Mutating a nanobody against a DUF3892 protein

The starting design is a nanobody that uses all three CDR loops to meet a DUF3892 domain-containing protein from Desulfosporosinus. Every structure and binding outcome here comes from computation, not from experiment.

Target sequence: MGDYGIYKVRFNINHSKIREAQVYKIKDNTININESITMNRESIISKIYSHDSFVTLIKDPGGYLQKGAEVYIYQLCLEDYIKTEDNCIRTDYLGKLSEF

Starting nanobody: QVQLVESGGGSVQAGGSLRLSCAASGKTFSILTMGWFRQAPGKEREGVAALYTISGYTYYADSVKGRFTVSLDNAKNTVYLQMNSLKPEDTALYYCAAAPLAGRRFYNPNHVAYWGQGTQVTVSA

Predicted structure:
Amino acid sequence: MGDYGIYKVRFNINHSKIREAQVYKIKDNTININESITMNRESIISKIYSHDSFVTLIKDPGGYLQKGAEVYIYQLCLEDYIKTEDNCIRTDYLGKLSEF
Amino acid sequence: QVQLVESGGGSVQAGGSLRLSCAASGKTFSILTMGWFRQAPGKEREGVAALYTISGYTYYADSVKGRFTVSLDNAKNTVYLQMNSLKPEDTALYYCAAAPLAGRRFYNPNHVAYWGQGTQVTVSA
């Protein structure tokens, strides 16, 4: 089981789904800021179904990364979406993360 | 629009076994996680076991690991909880739970979408 933080995302053309994410491993509540991973959407979904944990990462006023919202799969119209809140919009939604 | 109906509760002596069933009906194609919570008198409702219907991944509370097994019969949309080596501490009202979400969020009862009515399990010393 792994714990991960999503810092930046890359969307598909119409911004309905993330295509890739910039991800950091989290160990003992510590974010490894020196080692980022690019994960595609399918890997993120597969890891959530395998009980890995994902959270968003946000910068505090001091410029340090902090854990944000929990990321989970929510299904709408037989299609999986990755979200940080329960809404009925047929898009991925991870809050206001930067794009890369 | 999912209904959950539990069965199989009852009374048993310590060391015994029970098998709970939870039949789901309605729009079950939207369910990604099914599982079991329990609530003993004076205690908060706690997660016991869960199964992700697509991946088949199972999760158990530490207090029941090795004694309880959750499984799914896809043809009947029924989840089971096999409870072995029962202890008096397992005495509780057991609830079937389901949600259109997957991930660790399910284990907070506030994010469960559908609840059964509960089935009583009583384990005597």
């Amino acid at each position: 089981m792994g714990d991960y933080g999503i810092y930046k995302v890359r969307f598909n053309i119409n911004h309905s789904k993330i295509r890739e994410a910039q991800v950091y491993k989290i160990k003992d509540n510590t974010i490894n800021i020196n080692e980022s991973i690019t994960m595609n959407r399918e890997s993120i979904i597969s890891k959530i179904y395998s009980h890995d944990s994902f959270v968003t990462l946000i910068k505090d006023p001091g410029g340090y990364l902090q854990k944000g919202a929990e990321v989970y799969i929510y299904q709408l119209c037989l299609e999986d979406y990755i979200k940080t809140e329960d809404n009925c919009i047929r898009t991925d939604y991870l809050g206001k993360l930067s794009e890369f | 629009q999912v209904q959950l109906v539990e069965s199989g509760g009852g009374s048993v002596q310590a060391g015994g076994s029970l098998r709970l069933s939870c039949a789901a009906s309605g729009k079950t194609f939207s369910i990604l996680t099914m599982g079991w919570f329990r609530q003993a008198p004076g205690k908060e409702r706690e997660g016991v076991a869960a199964l992700y219907t697509i991946s088949g991944y199972t999760y158990y509370a530490d207090s029941v690991k090795g004694r309880f097994t959750v499984s799914l019969d896809n043809a009947k949309n029924t989840v089971y909880l096999q409870m072995n080596s029962l202890k008096p501490e397992d005495t509780a009202l057991y609830y079937c739970a389901a949600a259109p979400l997957a991930g660790r969020r399910f284990y907070n009862p506030n994010h469960v979408a559908y609840w059964g009515q509960g089935t009583q399990v009583t384990v005597s010393a």

Residues are numbered sequentially along each chain, without an antibody numbering scheme. CDR2 gathers around target Y49, S50 and H51, at the end of a helix. CDR3 runs along the target's Y72 to Q75 strand, making backbone hydrogen bonds and reaching the acidic D3, E70 and D86. CDR1 touches target Q75 and L78. Each design mutates the baseline, the best nanobody so far, and is compared with it.

The first mutation is L32I in CDR1, where leucine rests against target Q75. Predicted binding is stronger. Isoleucine keeps that contact and adds target Y49, perhaps because branching closer to the backbone brings it toward the ring. L32I enters the baseline.

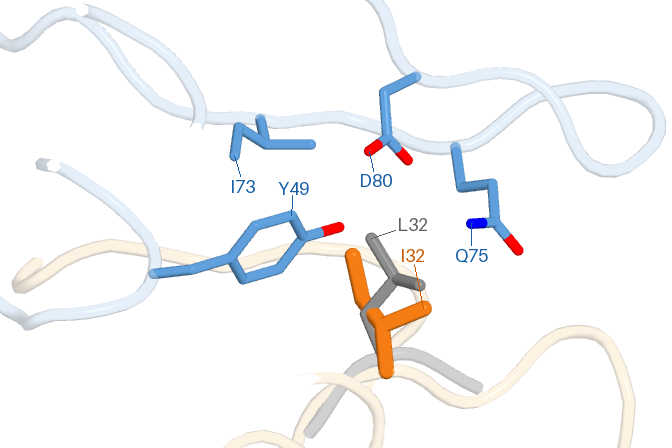
L32I near target Y49, I73 and Q75, with the old side chain gray, the new one orange and target residues blue. Throughout, dashed lines are the polar contacts of just the one model drawn; only those that persist from model to model count as bonds in the text.

The next design is Y57L+L101N. Y57 in CDR2 lies against target S50 and H51, and L101 in CDR3 against target Y72. Predicted binding is much weaker, and the nanobody cannot be placed reliably. A polar asparagine may suit the aromatic surface poorly, but either mutation could be responsible. Both are dropped.

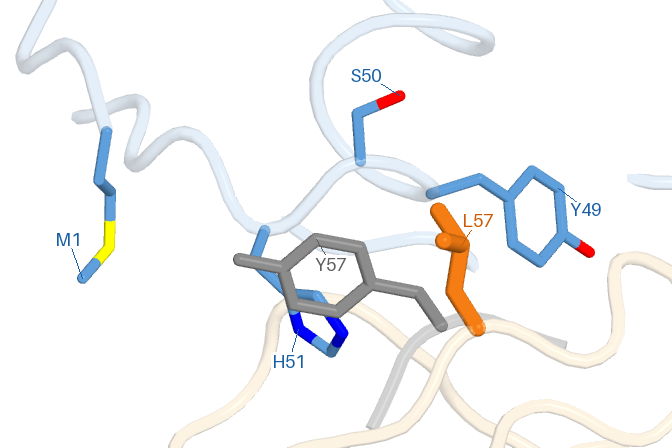
Y57L with target M1, Y49, S50 and H51.

R105M replaces a CDR3 arginine that lies along target E70 and Y72, holding E70 through a salt bridge and a backbone hydrogen bond. The result is far weaker predicted binding. Methionine finds no lasting contact, which suggests that a long, flexible chain is not enough without the positive charge. The baseline keeps R105.

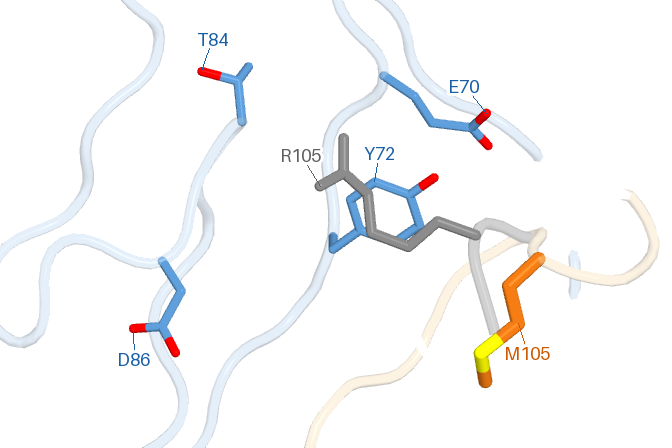
R105M with target E70, Y72, T84 and D86.

Y57T removes the ring that lies against target S50 and H51. This gives stronger predicted binding. Threonine still touches S50 and hydrogen bonds to the backbone of target Y49, so a short polar side chain seems to suit the helix end. CDR3 contacts shift too: binder L101 gains target Y74, and binder Y107 gains a hydrogen bond to target H51. Y57T joins L32I in the baseline.

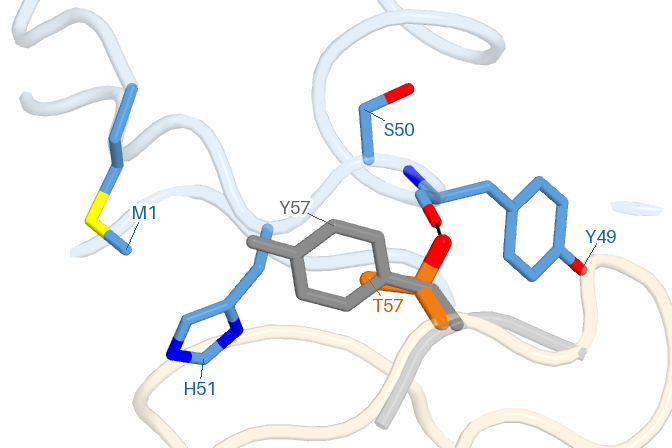
Y57T with target M1, Y49, S50 and H51.

Y59R changes another CDR2 tyrosine, this one in contact with target H51. Predicted binding becomes much weaker. Arginine still reaches H51, but binder Y52 loses its hydrogen bond to that histidine, and binder S55 and T57 lose packing against the helix. The ring may therefore help keep its neighbors in position. Y59 stays.

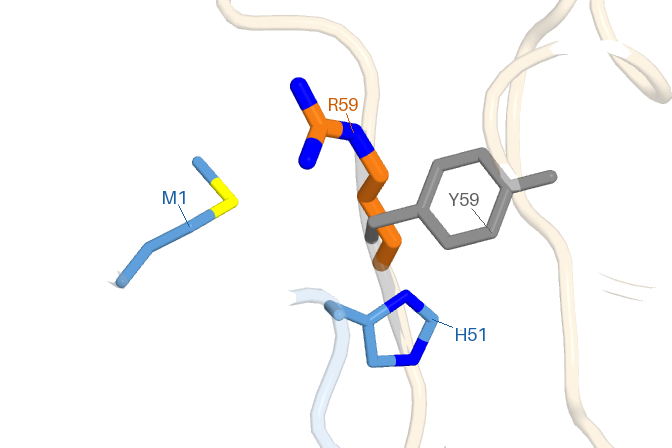
Y59R with target M1 and H51.

In I54T, the CDR2 residue being replaced leans on target Y49. Predicted binding is about the same. Threonine makes the same contact, so this position apparently tolerates a smaller, more polar side chain with similar branching. With no clear gain, the baseline retains I54.

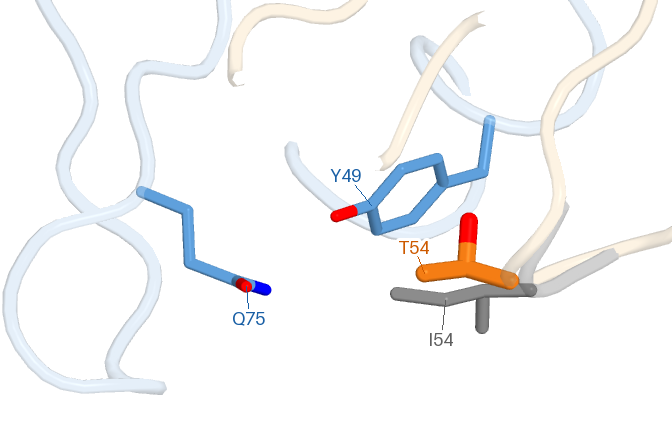
I54T with target Y49 and Q75.

Y52H alters the CDR2 tyrosine that spans target Y49 and H51 and hydrogen bonds to the latter. Much weaker predicted binding follows, with no dependable model of the complex. Histidine is also aromatic and polar, but it is shorter and probably cannot bridge both partners. The mutation is discarded.

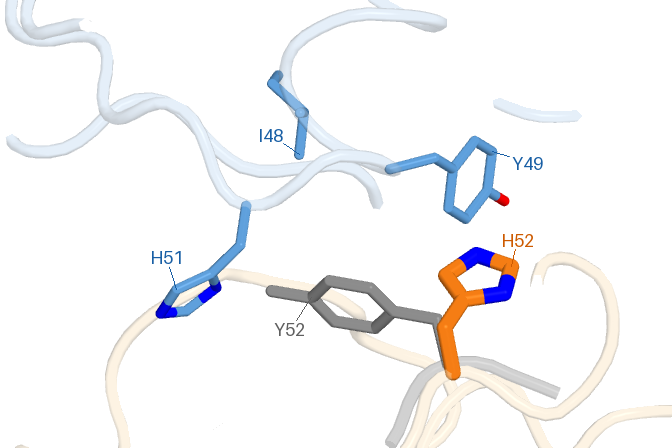
Y52H, overlaid on the earlier design's pose, with target I48, Y49 and H51.

A102G+R105N changes two CDR3 residues. A102 touches target Y49 and pairs its backbone with target I73. R105, in the current baseline, lies against target Y72, hydrogen bonds to it and forms a salt bridge with target D86. Predicted binding is far weaker, and the binding position becomes uncertain. The pair removes both a methyl group and a charge, and this design cannot separate their effects. Neither is kept.

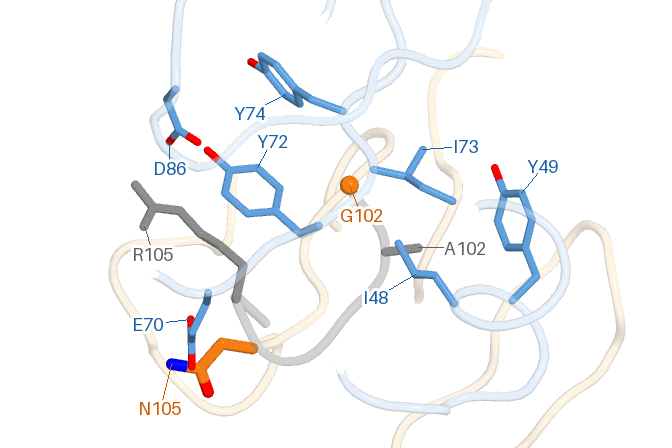
A102G+R105N, overlaid on the earlier design's pose, with target Y49, E70, Y72, I73 and D86.

A102G alone trims the alanine that sits against target Y49 and bonds to the I73 backbone. Predicted binding is again much weaker, with no trustworthy placement, so this mutation is sufficient for a large loss. Glycine can make the same backbone bonds in principle, but the missing methyl group and added flexibility probably unsettle the pairing. A102 remains.

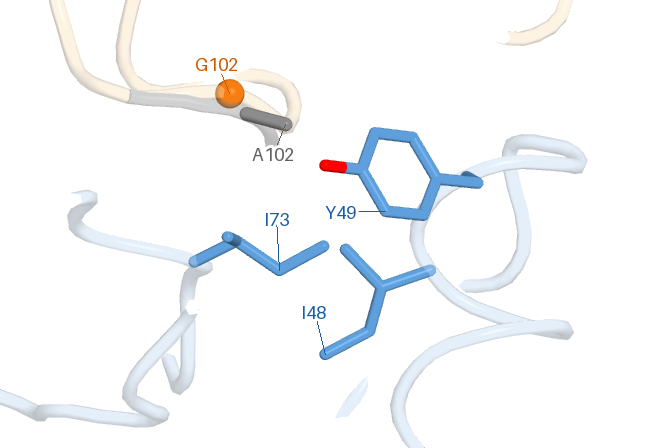
A102G with target I48, Y49 and I73.

R105L puts leucine in place of the arginine that engages target Y72 and D86. The design has far weaker predicted binding. Leucine makes no consistent contact, and although binder N108 and H111 pick up Y72, binder P100 and Y107 lose contacts. As with methionine, a hydrophobic side chain seems a poor match for this acidic patch. The baseline is unchanged.

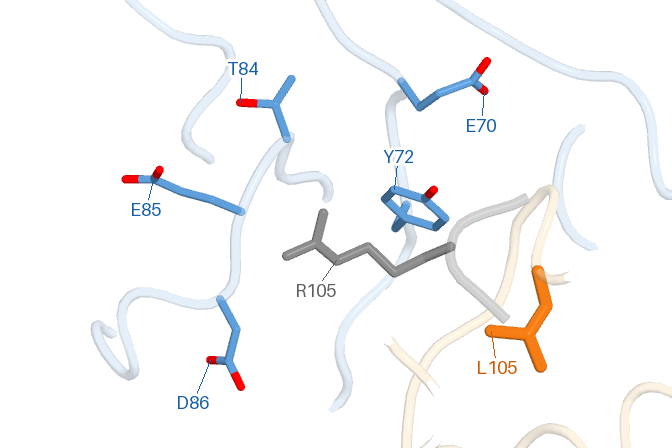
R105L with target E70, Y72, T84, E85 and D86.

Next comes T57V+R104L. T57 touches target S50 and bonds to the Y49 backbone, while R104 in CDR3 contacts and hydrogen bonds to target S53. Predicted binding turns much weaker. Valine keeps S50 but has no hydroxyl for the backbone bond, and leucine only grazes target H51. The backbone pairing of binder P100 with target Q75 also disappears. Lost polar contacts are a likely cause, though neither mutation can be singled out. Both are set aside.

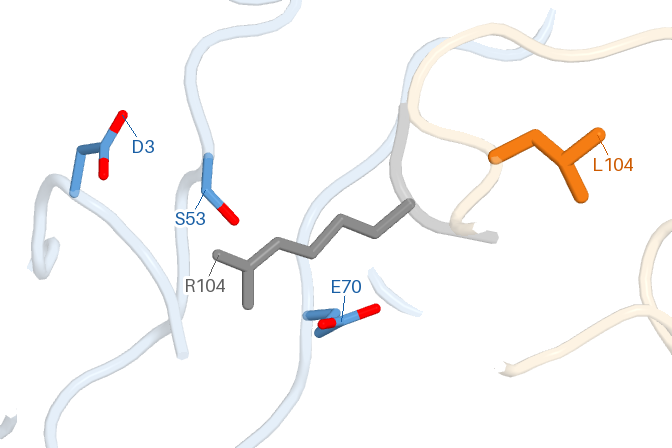
R104L with target D3, S53 and E70.

Y52L+R105Y replaces the tyrosine spanning target Y49 and H51 along with the arginine holding target Y72 and D86. Predicted binding is far weaker, and no convincing complex emerges. Leucine cannot supply the hydrogen bond, nor tyrosine the salt bridge. Both positions have already proved sensitive, so either could account for the loss, and neither mutation is retained.

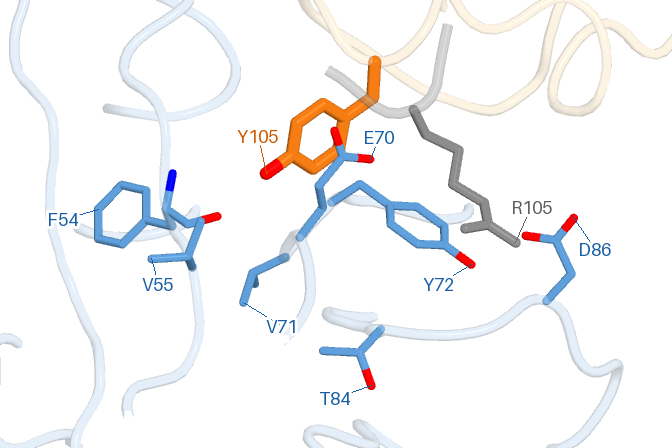
R105Y, overlaid on the earlier design's pose, with target E70, Y72, T84 and D86.

L101P changes the leucine that now rests on target Y74. This makes predicted binding much weaker and leaves the nanobody's placement unresolved. The position lies between binder P100 and A102, both of which pair with the target's backbone, so a rigid proline may distort that stretch as well as lose the leucine's reach. L101 is kept.

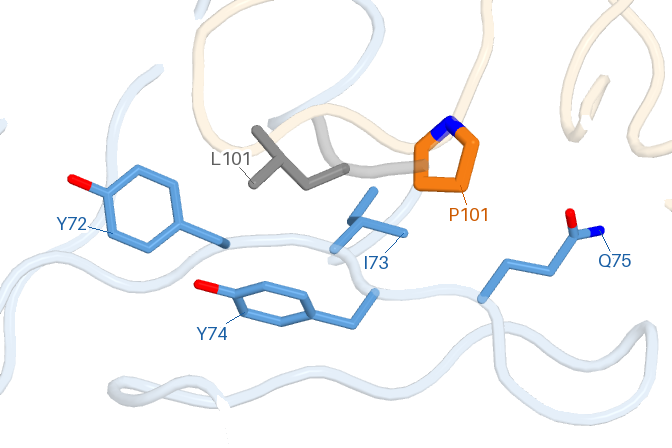
L101P with target Y72, I73, Y74 and Q75.

Y107S shrinks a CDR3 tyrosine that touches and hydrogen bonds to target H51. Far weaker predicted binding results. Serine has no persistent contact with the target, and binder R105 loses its hydrogen bond to target Y72. The large ring may help support the loop's shape, which serine could not do. Y107 stays in the baseline.

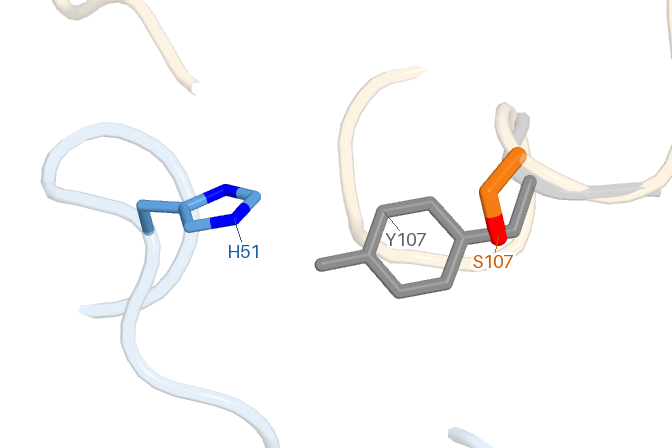
Y107S with target H51.

I32L restores the original leucine where isoleucine touches target Y49 and Q75. Predicted binding is essentially unchanged. Leucine keeps Q75 and exchanges Y49 for target I73. The earlier advantage of isoleucine does not show with T57 present, so it may depend on the surrounding sequence. The baseline keeps I32.

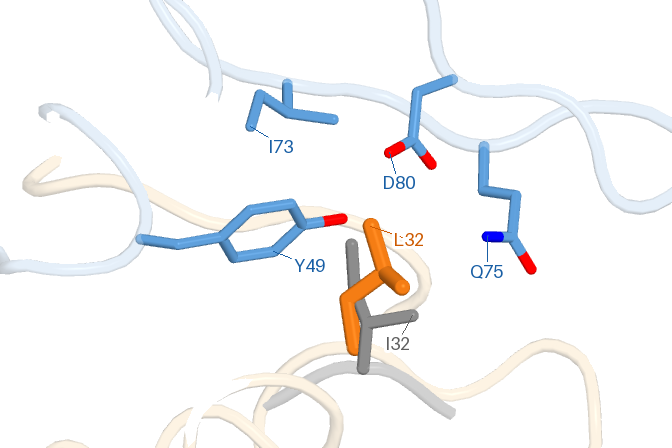
I32L with target Y49, I73 and Q75.

R104H+Y107F changes the arginine that bonds to target S53 and the tyrosine that bonds to target H51. Predicted binding comes out stronger. H104 nestles against target M1, H51 and S53, hydrogen bonds to the H51 backbone, and uses its own backbone to bond to target E70. Binder R105 moves its salt bridge from D86 back to E70. F107 has no stable target contact, consistent with a ring that mainly supports the loop. The closer fit of H104 may explain the gain, but neither mutation is tested alone. Both enter the baseline.

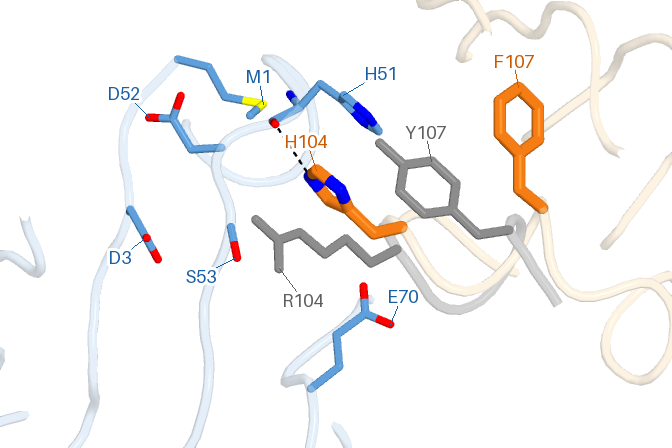
R104H+Y107F with target M1, H51, S53 and E70.

The best design overall is L32I+Y57T+R104H+Y107F. Its interface is modelled with confidence, and its predicted binding is much stronger than that of the starting nanobody.

Final nanobody: QVQLVESGGGSVQAGGSLRLSCAASGKTFSIITMGWFRQAPGKEREGVAALYTISGTTYYADSVKGRFTVSLDNAKNTVYLQMNSLKPEDTALYYCAAAPLAGHRFFNPNHVAYWGQGTQVTVSA

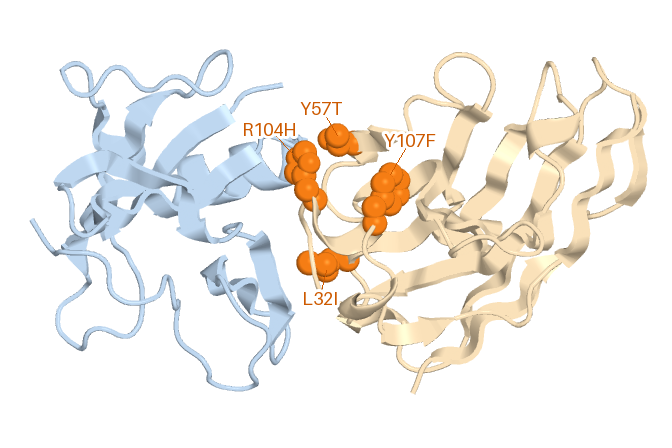
The whole final complex, with the target pale blue, the nanobody pale orange and side chains that differ from the start as orange spheres.

Around target Y49 to H51, the predictions favor tyrosines at binder positions 52 and 59 and a small hydrogen-bonding threonine at 57. Position 54 accepts isoleucine or threonine, and position 32 suits a branched hydrophobic residue. Along the target's Y72 to Q75 strand, they favor the binder's P100, L101 and A102, with backbone pairing intact and neither proline at 101 nor glycine at 102. The acidic patch at target E70 and D86 calls for arginine at binder 105, where uncharged replacements fare poorly. Histidine at 104 is favored together with phenylalanine at 107. The predictions also warn against histidine at 52, arginine at 59 and shrinking the ring at 107 to serine.